# A minibinder against a MarR family regulator

A protein surface rich in arginines and small polar side chains poses a chemical problem: a binder must replace the water around those groups while finding enough nonpolar surface to bury. The site considered here, on a MarR family winged helix-turn-helix transcriptional regulator from Pelagibacterium, is of this kind.

Target sequence: MTFAFFDCLVLNTVMAARALTRRYDKVLRPFEISVIQFTVLMTVKNSPRMSVNSMAARISMDRTTLLRNLEPLNKRGLVVAARPEKGNVRHYELTEDGAALLDDILPLWRESQVELRALVADPGAEDFLCGLRALTAGEVGDHADA

Starting binder, a 77-residue helical miniprotein: MLTEKEIKAFKQYLEIEIALENGDADKKLFDEVADVYDEHKAKSPEFQKNDRLLNAFEDSGYGVDDFLEYFEKNVAQ

Predicted starting complex, target first:
């Protein structure tokens, strides 16, 4: 089997990631958060009582990278480490300010998702997601790209 | 077994993570300590083993404080 270079999966995935990052940067600019910070906030929201390690693995990020992105969000009062019982069991939670910020962003995010799903309507967004998830399978426990 | 340098790096990382959880972390110091931690993790199988054990502690509901106590008693000796 012979492959044309401009059909390279690595190249095209990187190109798509760059284009999507630029699109999200425009949407997120008024809220003064980056694409990765938005991803982290949404992961905290959708990962109740999950350890930092498990949360990082969920988004193909290593522990230290996730913590580096949590630090400025914590300093802004958008997330907090929680200790729900005795011992030192910890997870991160959104603060009221973090939840309010996401409530402001989410309608724009949903609008963006509708537009993006229309762009990949053939073969369909679910088949596209399946392919992406296959490419990220087995990355848990290794570095996410920093 | 971990070297003295690796023990120091691992302890410093655990301490800075605790500081982050308490809202006390200096960002420059955190980044420096995390860089050293990641460097050892990339090069040392014994360091990786302890990193995996830290992750297992957290996934089992223990905190970084609990792992630091374990580490000082059982690994750093």
């Amino acid at each position: 089997m012979t492959f044309a270079f401009f059909d390279c999966l690595v190249l095209n995935t990187v190109m798509a990631a760059r284009a999507l990052t630029r699109r999200y940067d425009k949407v997120l600019r008024p809220f003064e958060i980056s694409v990765i910070q938005f991803t982290v906030l949404m992961t905290v929201k959708n990962s109740p009582r999950m350890s930092v390690n498990s949360m990082a693995a969920r988004i193909s990020m290593d522990r230290t990278t996730l913590l580096r992105n949590l630090e400025p969000l914590n300093k802004r009062g958008l997330v907090v480490a929680a200790r729900p019982e005795k011992g030192n069991v910890r997870h991160y939670e959104l603060t009221e300010d973090g939840a309010a910020l996401l409530d402001d962003i989410l309608p724009l995010w949903r609008e963006s998702q509708v537009e993006l799903r229309a762009l990949v309507a053939d073969p369909g967004a679910e088949d596209f997601l399946c392919g992406l998830r296959a490419l990220t399978a087995g990355e848990v426990g290794d570095h996410a790209d920093a | 077994m971990l070297t003295e340098k690796e023990i120091k790096a691992f302890k410093q990382y655990l301490e800075i993570e605790i500081a982050l959880e308490n809202g006390d972390a200096d960002k420059k110091l955190f980044d420096e300590v995390a860089d050293v931690y990641d460097e050892h993790k990339a090069k040392s199988p014994e360091f990786q083993k302890n990193d995996r054990l830290l992750n297992a502690f957290e996934d089992s509901g223990y905190g970084v404080d609990d792992f630091l106590e374990y580490f000082e008693k059982n690994v750093a000796q």

All structures and binding outcomes here are model predictions, and none comes from an assay. Each candidate is built from and compared with the parent, the best design up to that point. Mutations are always in the binder.

## The helical face around target L67 and R68

The first candidate is L20F+A34E+D65E. In the parent, L20 lies against target L67 and E71 and hydrogen-bonds to N74 through backbone, A34 grazes target R68, and D65 forms a salt bridge with target R90. Predicted affinity is lower. No reliable complex emerges, and the loss cannot be assigned to one mutation.

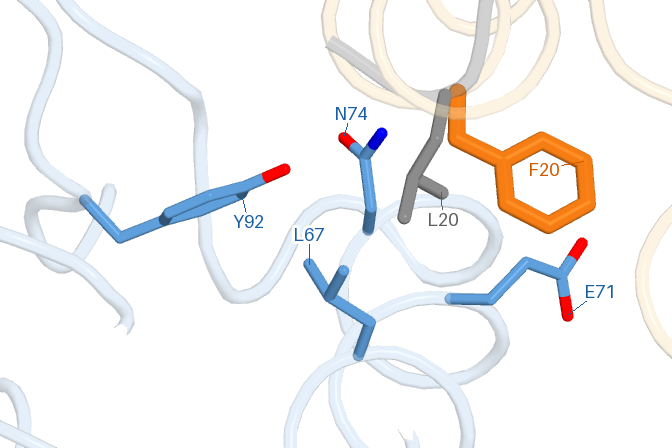
L20F overlaid on the parent's pose near target L67, E71, N74 and Y92, with the old side chain gray, the new one orange and target residues blue. In every panel, a dashed line is a polar contact in that particular model; the text follows the consensus of the predictions, so the two can differ.

A25S+F30T+G61D replaces an alanine with a backbone hydrogen bond to target K75, a phenylalanine resting on target L67 and R68, and a glycine skimming target V89. Computed binding goes down, and the binder's placement is uncertain. Lost aromatic surface or a less flexible loop could be responsible.

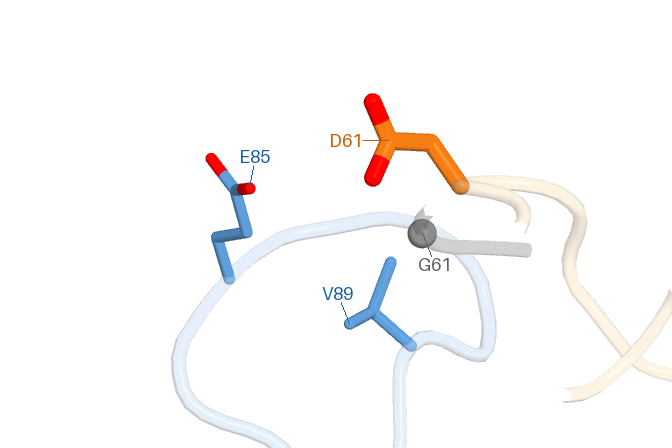
G61D overlaid on the parent's pose near target E85 and V89.

A34L alone enlarges the helix 2 alanine that just reaches target R68. It is predicted to strengthen binding greatly. The leucine packs against target T64 and R68, with a backbone hydrogen bond to R68, while binder Y13 gains contact with target L67. Leucine probably fills space that alanine leaves open, covering the nonpolar stem of the arginine. This candidate becomes the parent.

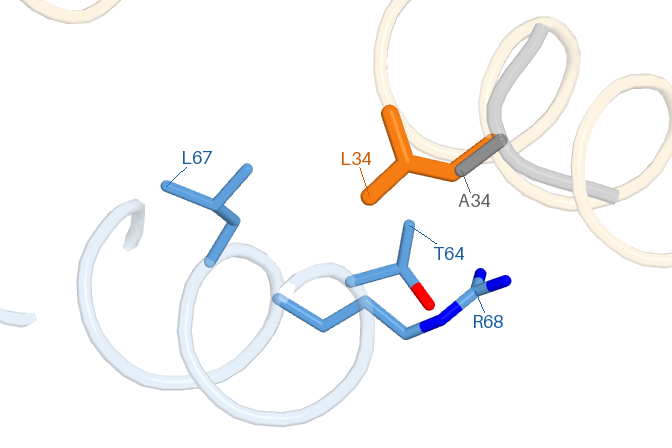
A34L with target T64, L67 and R68.

One helical turn away, D31Q changes an aspartate that makes only marginal contact with target R68. Predicted affinity increases, and the mutation is kept. Q31 hydrogen-bonds to R68, although binder K27 loses its salt bridge with target E71. The longer side chain apparently offers reach that matters more here than negative charge.

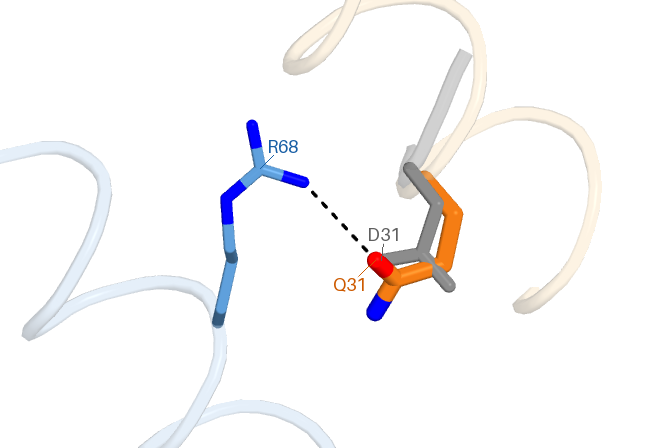
D31Q with target R68.

## Helix 3 and the neighboring helices

N55H replaces a helix 3 asparagine that touches and hydrogen-bonds to target N53. The mutation is predicted to be very damaging. Histidine retains both interactions, so the contacts do not explain the drop.

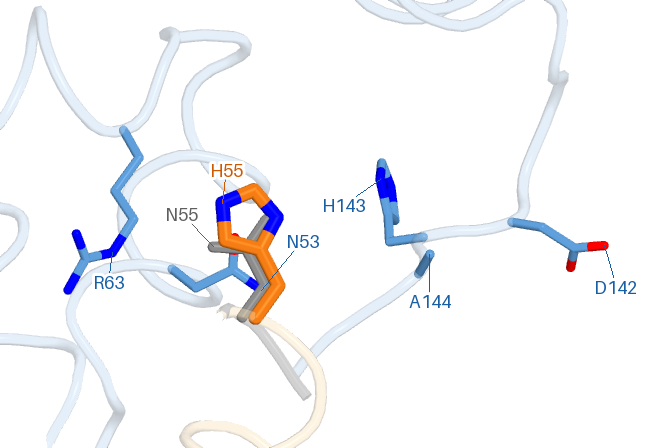
N55H with target N53, R63, D142, H143 and A144.

In V36L+A42L+D65E, the first two positions have no consistent contact with the target, while D65 pairs with target R90. Computed binding goes down. E65 keeps the salt bridge and neither leucine settles against the target, leaving the cause unclear.

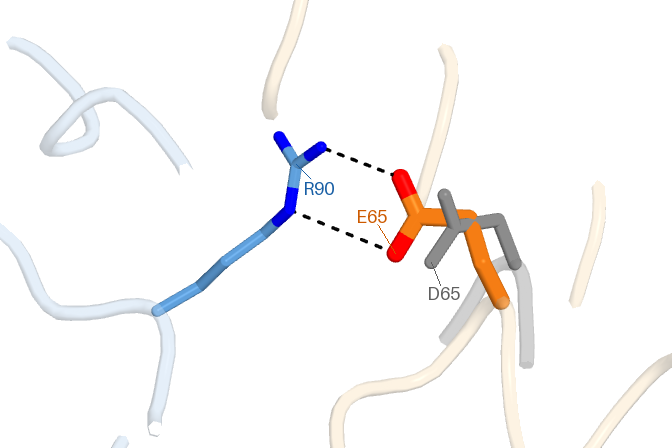
D65E with target R90.

F30L+L54F+N55L alters the phenylalanine now against target L67 and E71, the leucine against target R63, and the asparagine bonded to target N53. Predicted affinity is higher, and all three mutations pass into the parent. L30 touches only E71, while binder L20 and L34 pick up contact with L67. F54 lies against R63, and L55 meets N53 without a hydrogen bond. Better overall packing is plausible, but no single mutation can take the credit.

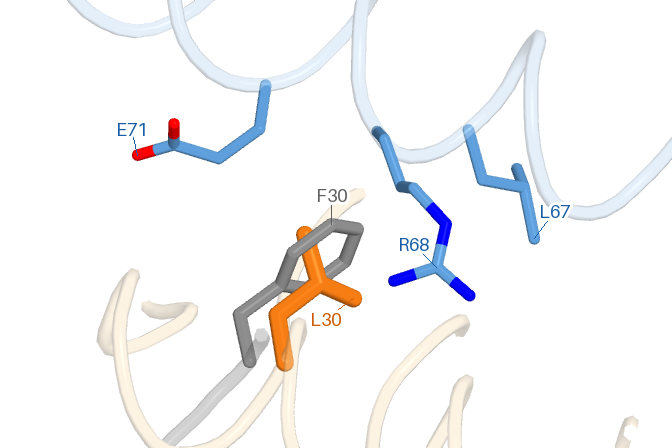
F30L with target L67, R68 and E71.

## Contacts around the target's wing

G63Y puts a large ring on a binder loop glycine that brushes target N88 and V89, in the hairpin called the wing. Predicted affinity decreases sharply. The tyrosine packs against target R83 and R90 and bonds to the P84 backbone, but hydrogen bonds from binder N22 to R83 and from the G61 backbone to R90 disappear. The added bulk seems to disrupt the existing fit.

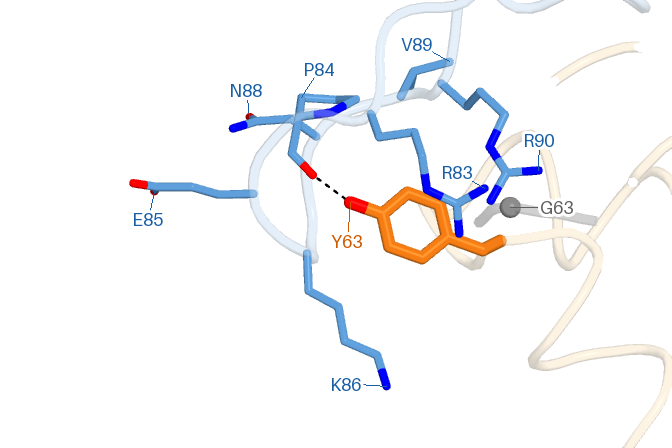
G63Y with target R83, P84, N88, V89 and R90.

E58T shortens a helix 3 glutamate that contacts target S51, bonds to the N53 backbone and forms a salt bridge with R63. It is predicted to weaken binding greatly. The binder shifts, T58 only grazes target V89 and R90, and binder D59 loses its bond to target S54. Glutamate's length and charge probably hold this helix in position.

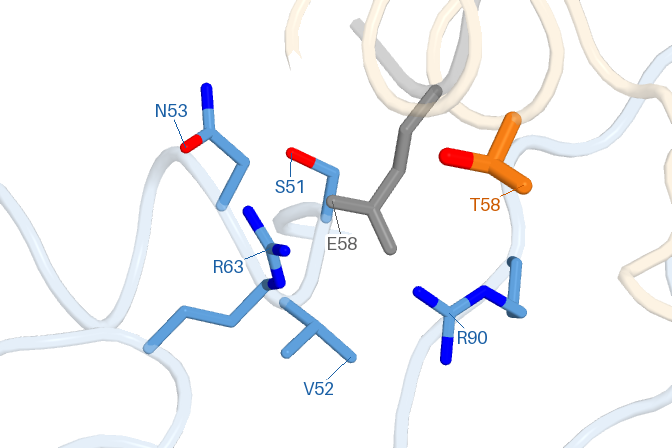
E58T with target S51, V52, N53, R63 and R90.

E21A trims the helix 1 glutamate lying on target A81 and V89. Computed binding falls steeply, and the model finds no dependable pose. Although E21 has no salt bridge in the parent, its long side chain may supply packing that alanine cannot.

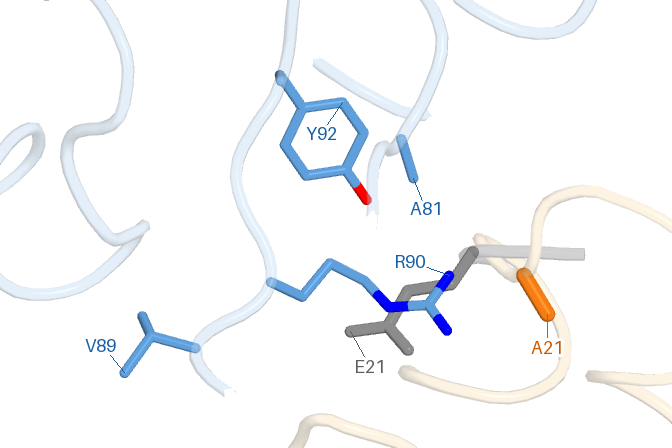
E21A with target A81, V89, R90 and Y92.

## Helix 1 and the loop after helix 3

E17P replaces a glutamate that pairs with target R63 and rests on L67. Predicted affinity is much lower, with no trustworthy complex to inspect. Proline removes the charge and, lacking a backbone NH, probably distorts helix 1 too.

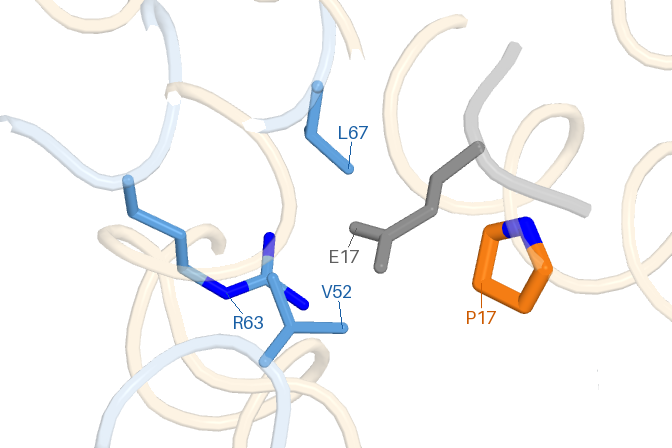
E17P overlaid on the parent's pose near target V52, R63 and L67.

E21V+K27D+L34H changes the residues covering target A81 and V89 (E21), E71 (K27), and T64, L67 and R68 (L34). The combination is predicted to be severely damaging, and docking becomes uncertain. Shortening residue 21, placing an acid near E71 and making residue 34 polar could each contribute.

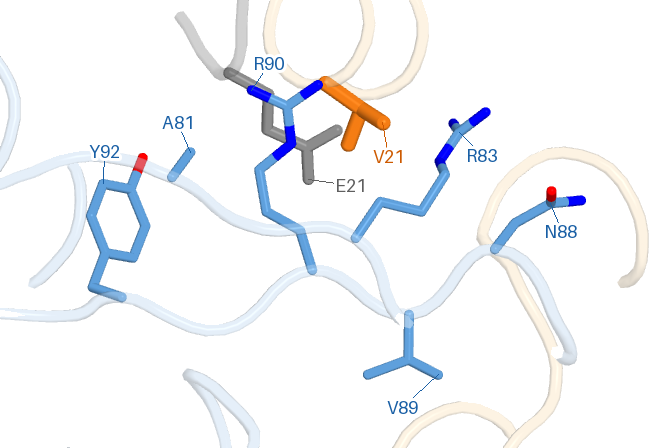
E21V with target A81, R83, V89, R90 and Y92.

E17F puts an aromatic ring in place of the glutamate that meets target R63 and L67. Predicted affinity decreases. F17 packs against target V52 and L67, but its salt bridge is gone, and binder F54 and E58 also lose their interactions with R63. Extra nonpolar contact apparently cannot repay the disruption around this arginine.

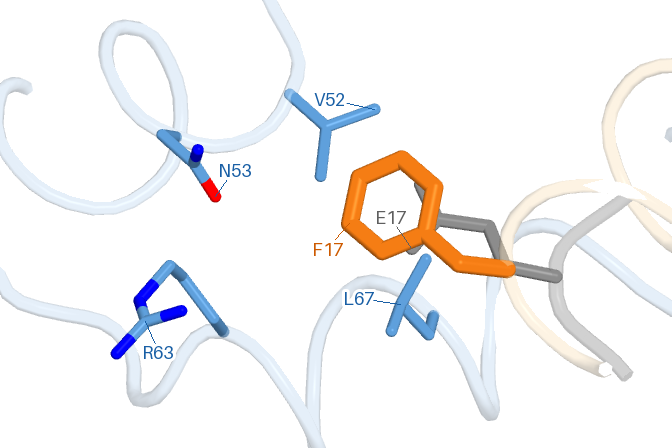
E17F with target V52, N53, R63 and L67.

Y13E substitutes an acid for the tyrosine now hydrogen-bonded to target R63. Computed binding drops a long way, and no convincing pose remains. Complementary charge is evidently not enough, perhaps because the tyrosine's reach or its packing within the binder is needed.

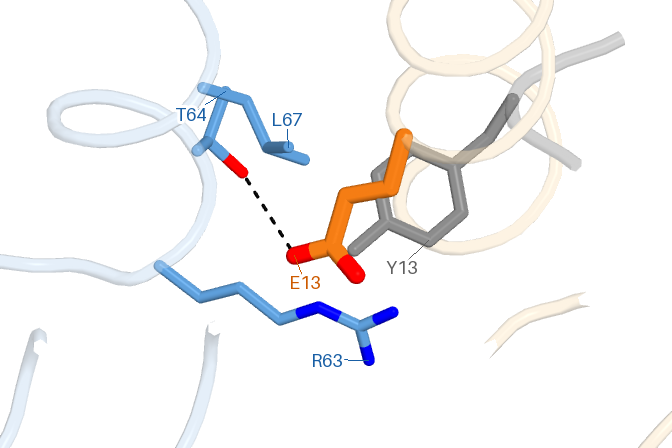
Y13E with target R63, T64 and L67.

G63L places an aliphatic side chain on the loop glycine beside target N88 and V89. It is predicted to weaken binding substantially. Leucine contacts target R90, but the G61 backbone bond to R90 is lost, as it is with tyrosine, and binder D65 no longer packs against target N88. Both results suggest that this loop needs glycine's small size or backbone freedom.

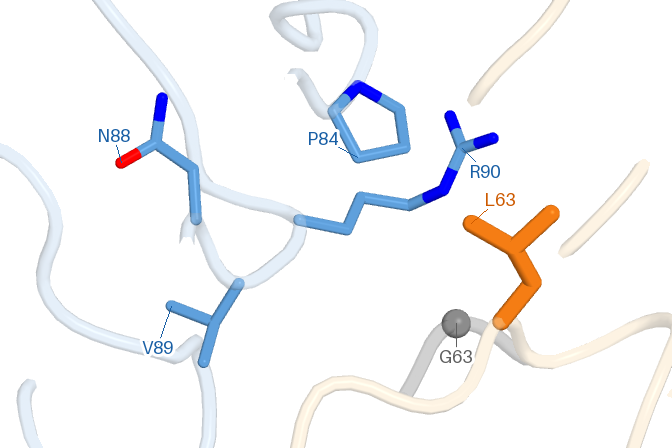
G63L with target P84, N88, V89 and R90.

E17K reverses the charge of the residue that pairs with target R63 and touches L67. Predicted affinity is far lower. Lysine keeps the L67 contact but loses the salt bridge, and binder K41 ends up close to the like charge of R63. With the proline and phenylalanine results, this points to a need for an acid at position 17.

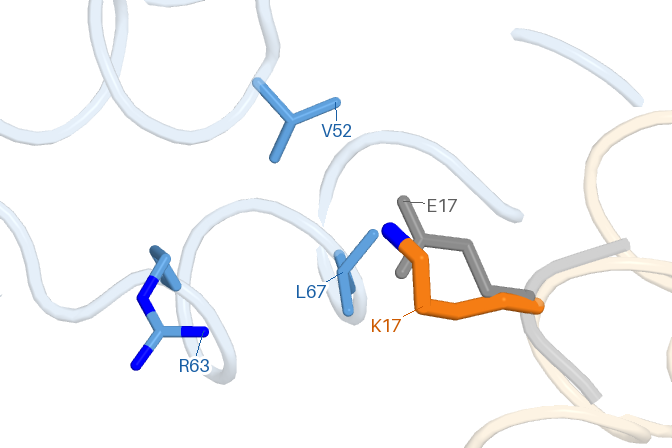
E17K with target V52, R63 and L67.

L20M gives an unbranched side chain to the position lying on target L67 and E71. Computed binding goes down. Methionine additionally reaches target L70 and Y92 and makes a backbone hydrogen bond to N74, yet the binder's N22 and G61 lose their bonds to target R83 and R90. The broader local contact may come at the expense of the fit against the wing.

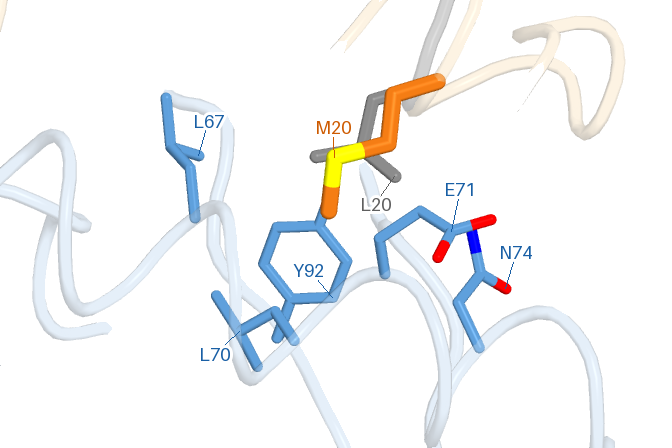
L20M with target L67, L70, E71, N74 and Y92.

## What the target asks of a binder

The best design carries F30L+D31Q+A34L+L54F+N55L. It has a confidently modelled interface and much higher predicted affinity than the starting binder.

Final sequence: MLTEKEIKAFKQYLEIEIALENGDADKKLLQEVLDVYDEHKAKSPEFQKNDRLFLAFEDSGYGVDDFLEYFEKNVAQ

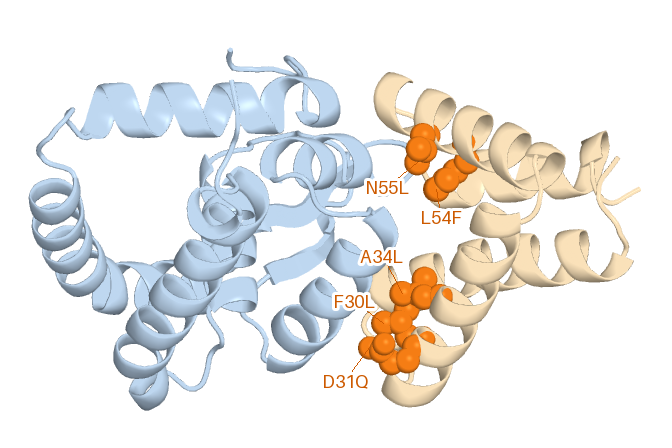
The final complex, with the target pale blue, the binder pale orange and side chains that differ from the start shown as orange spheres.

The predictions favor nonpolar packing on the target's helical face, with polar groups long enough to reach its arginines. Binder L34 covers target T64, L67 and R68, and L20 lies on L67 and E71. Binder Q31, D35 and D38 meet the charged end of R68. Target R63 favors glutamates at binder positions 17 and 58 and tyrosine at 13. L30, F54 and L55 are supported only as a set.

At the wing, the predictions favor the long E21 side chain against target A81 and V89, and glycine at binder position 63. The polar contacts of binder N22, D59, G61, D65 and D66 complete the interface, though none is tested alone.

Changes to avoid are proline within helix 1, loss or reversal of the acids facing R63, glutamate at 13, a short side chain at 21, histidine at 55 and bulk at 63. New contacts alone are a poor guide: G63Y, E17F and L20M all add some while displacing others, and each lowers predicted affinity.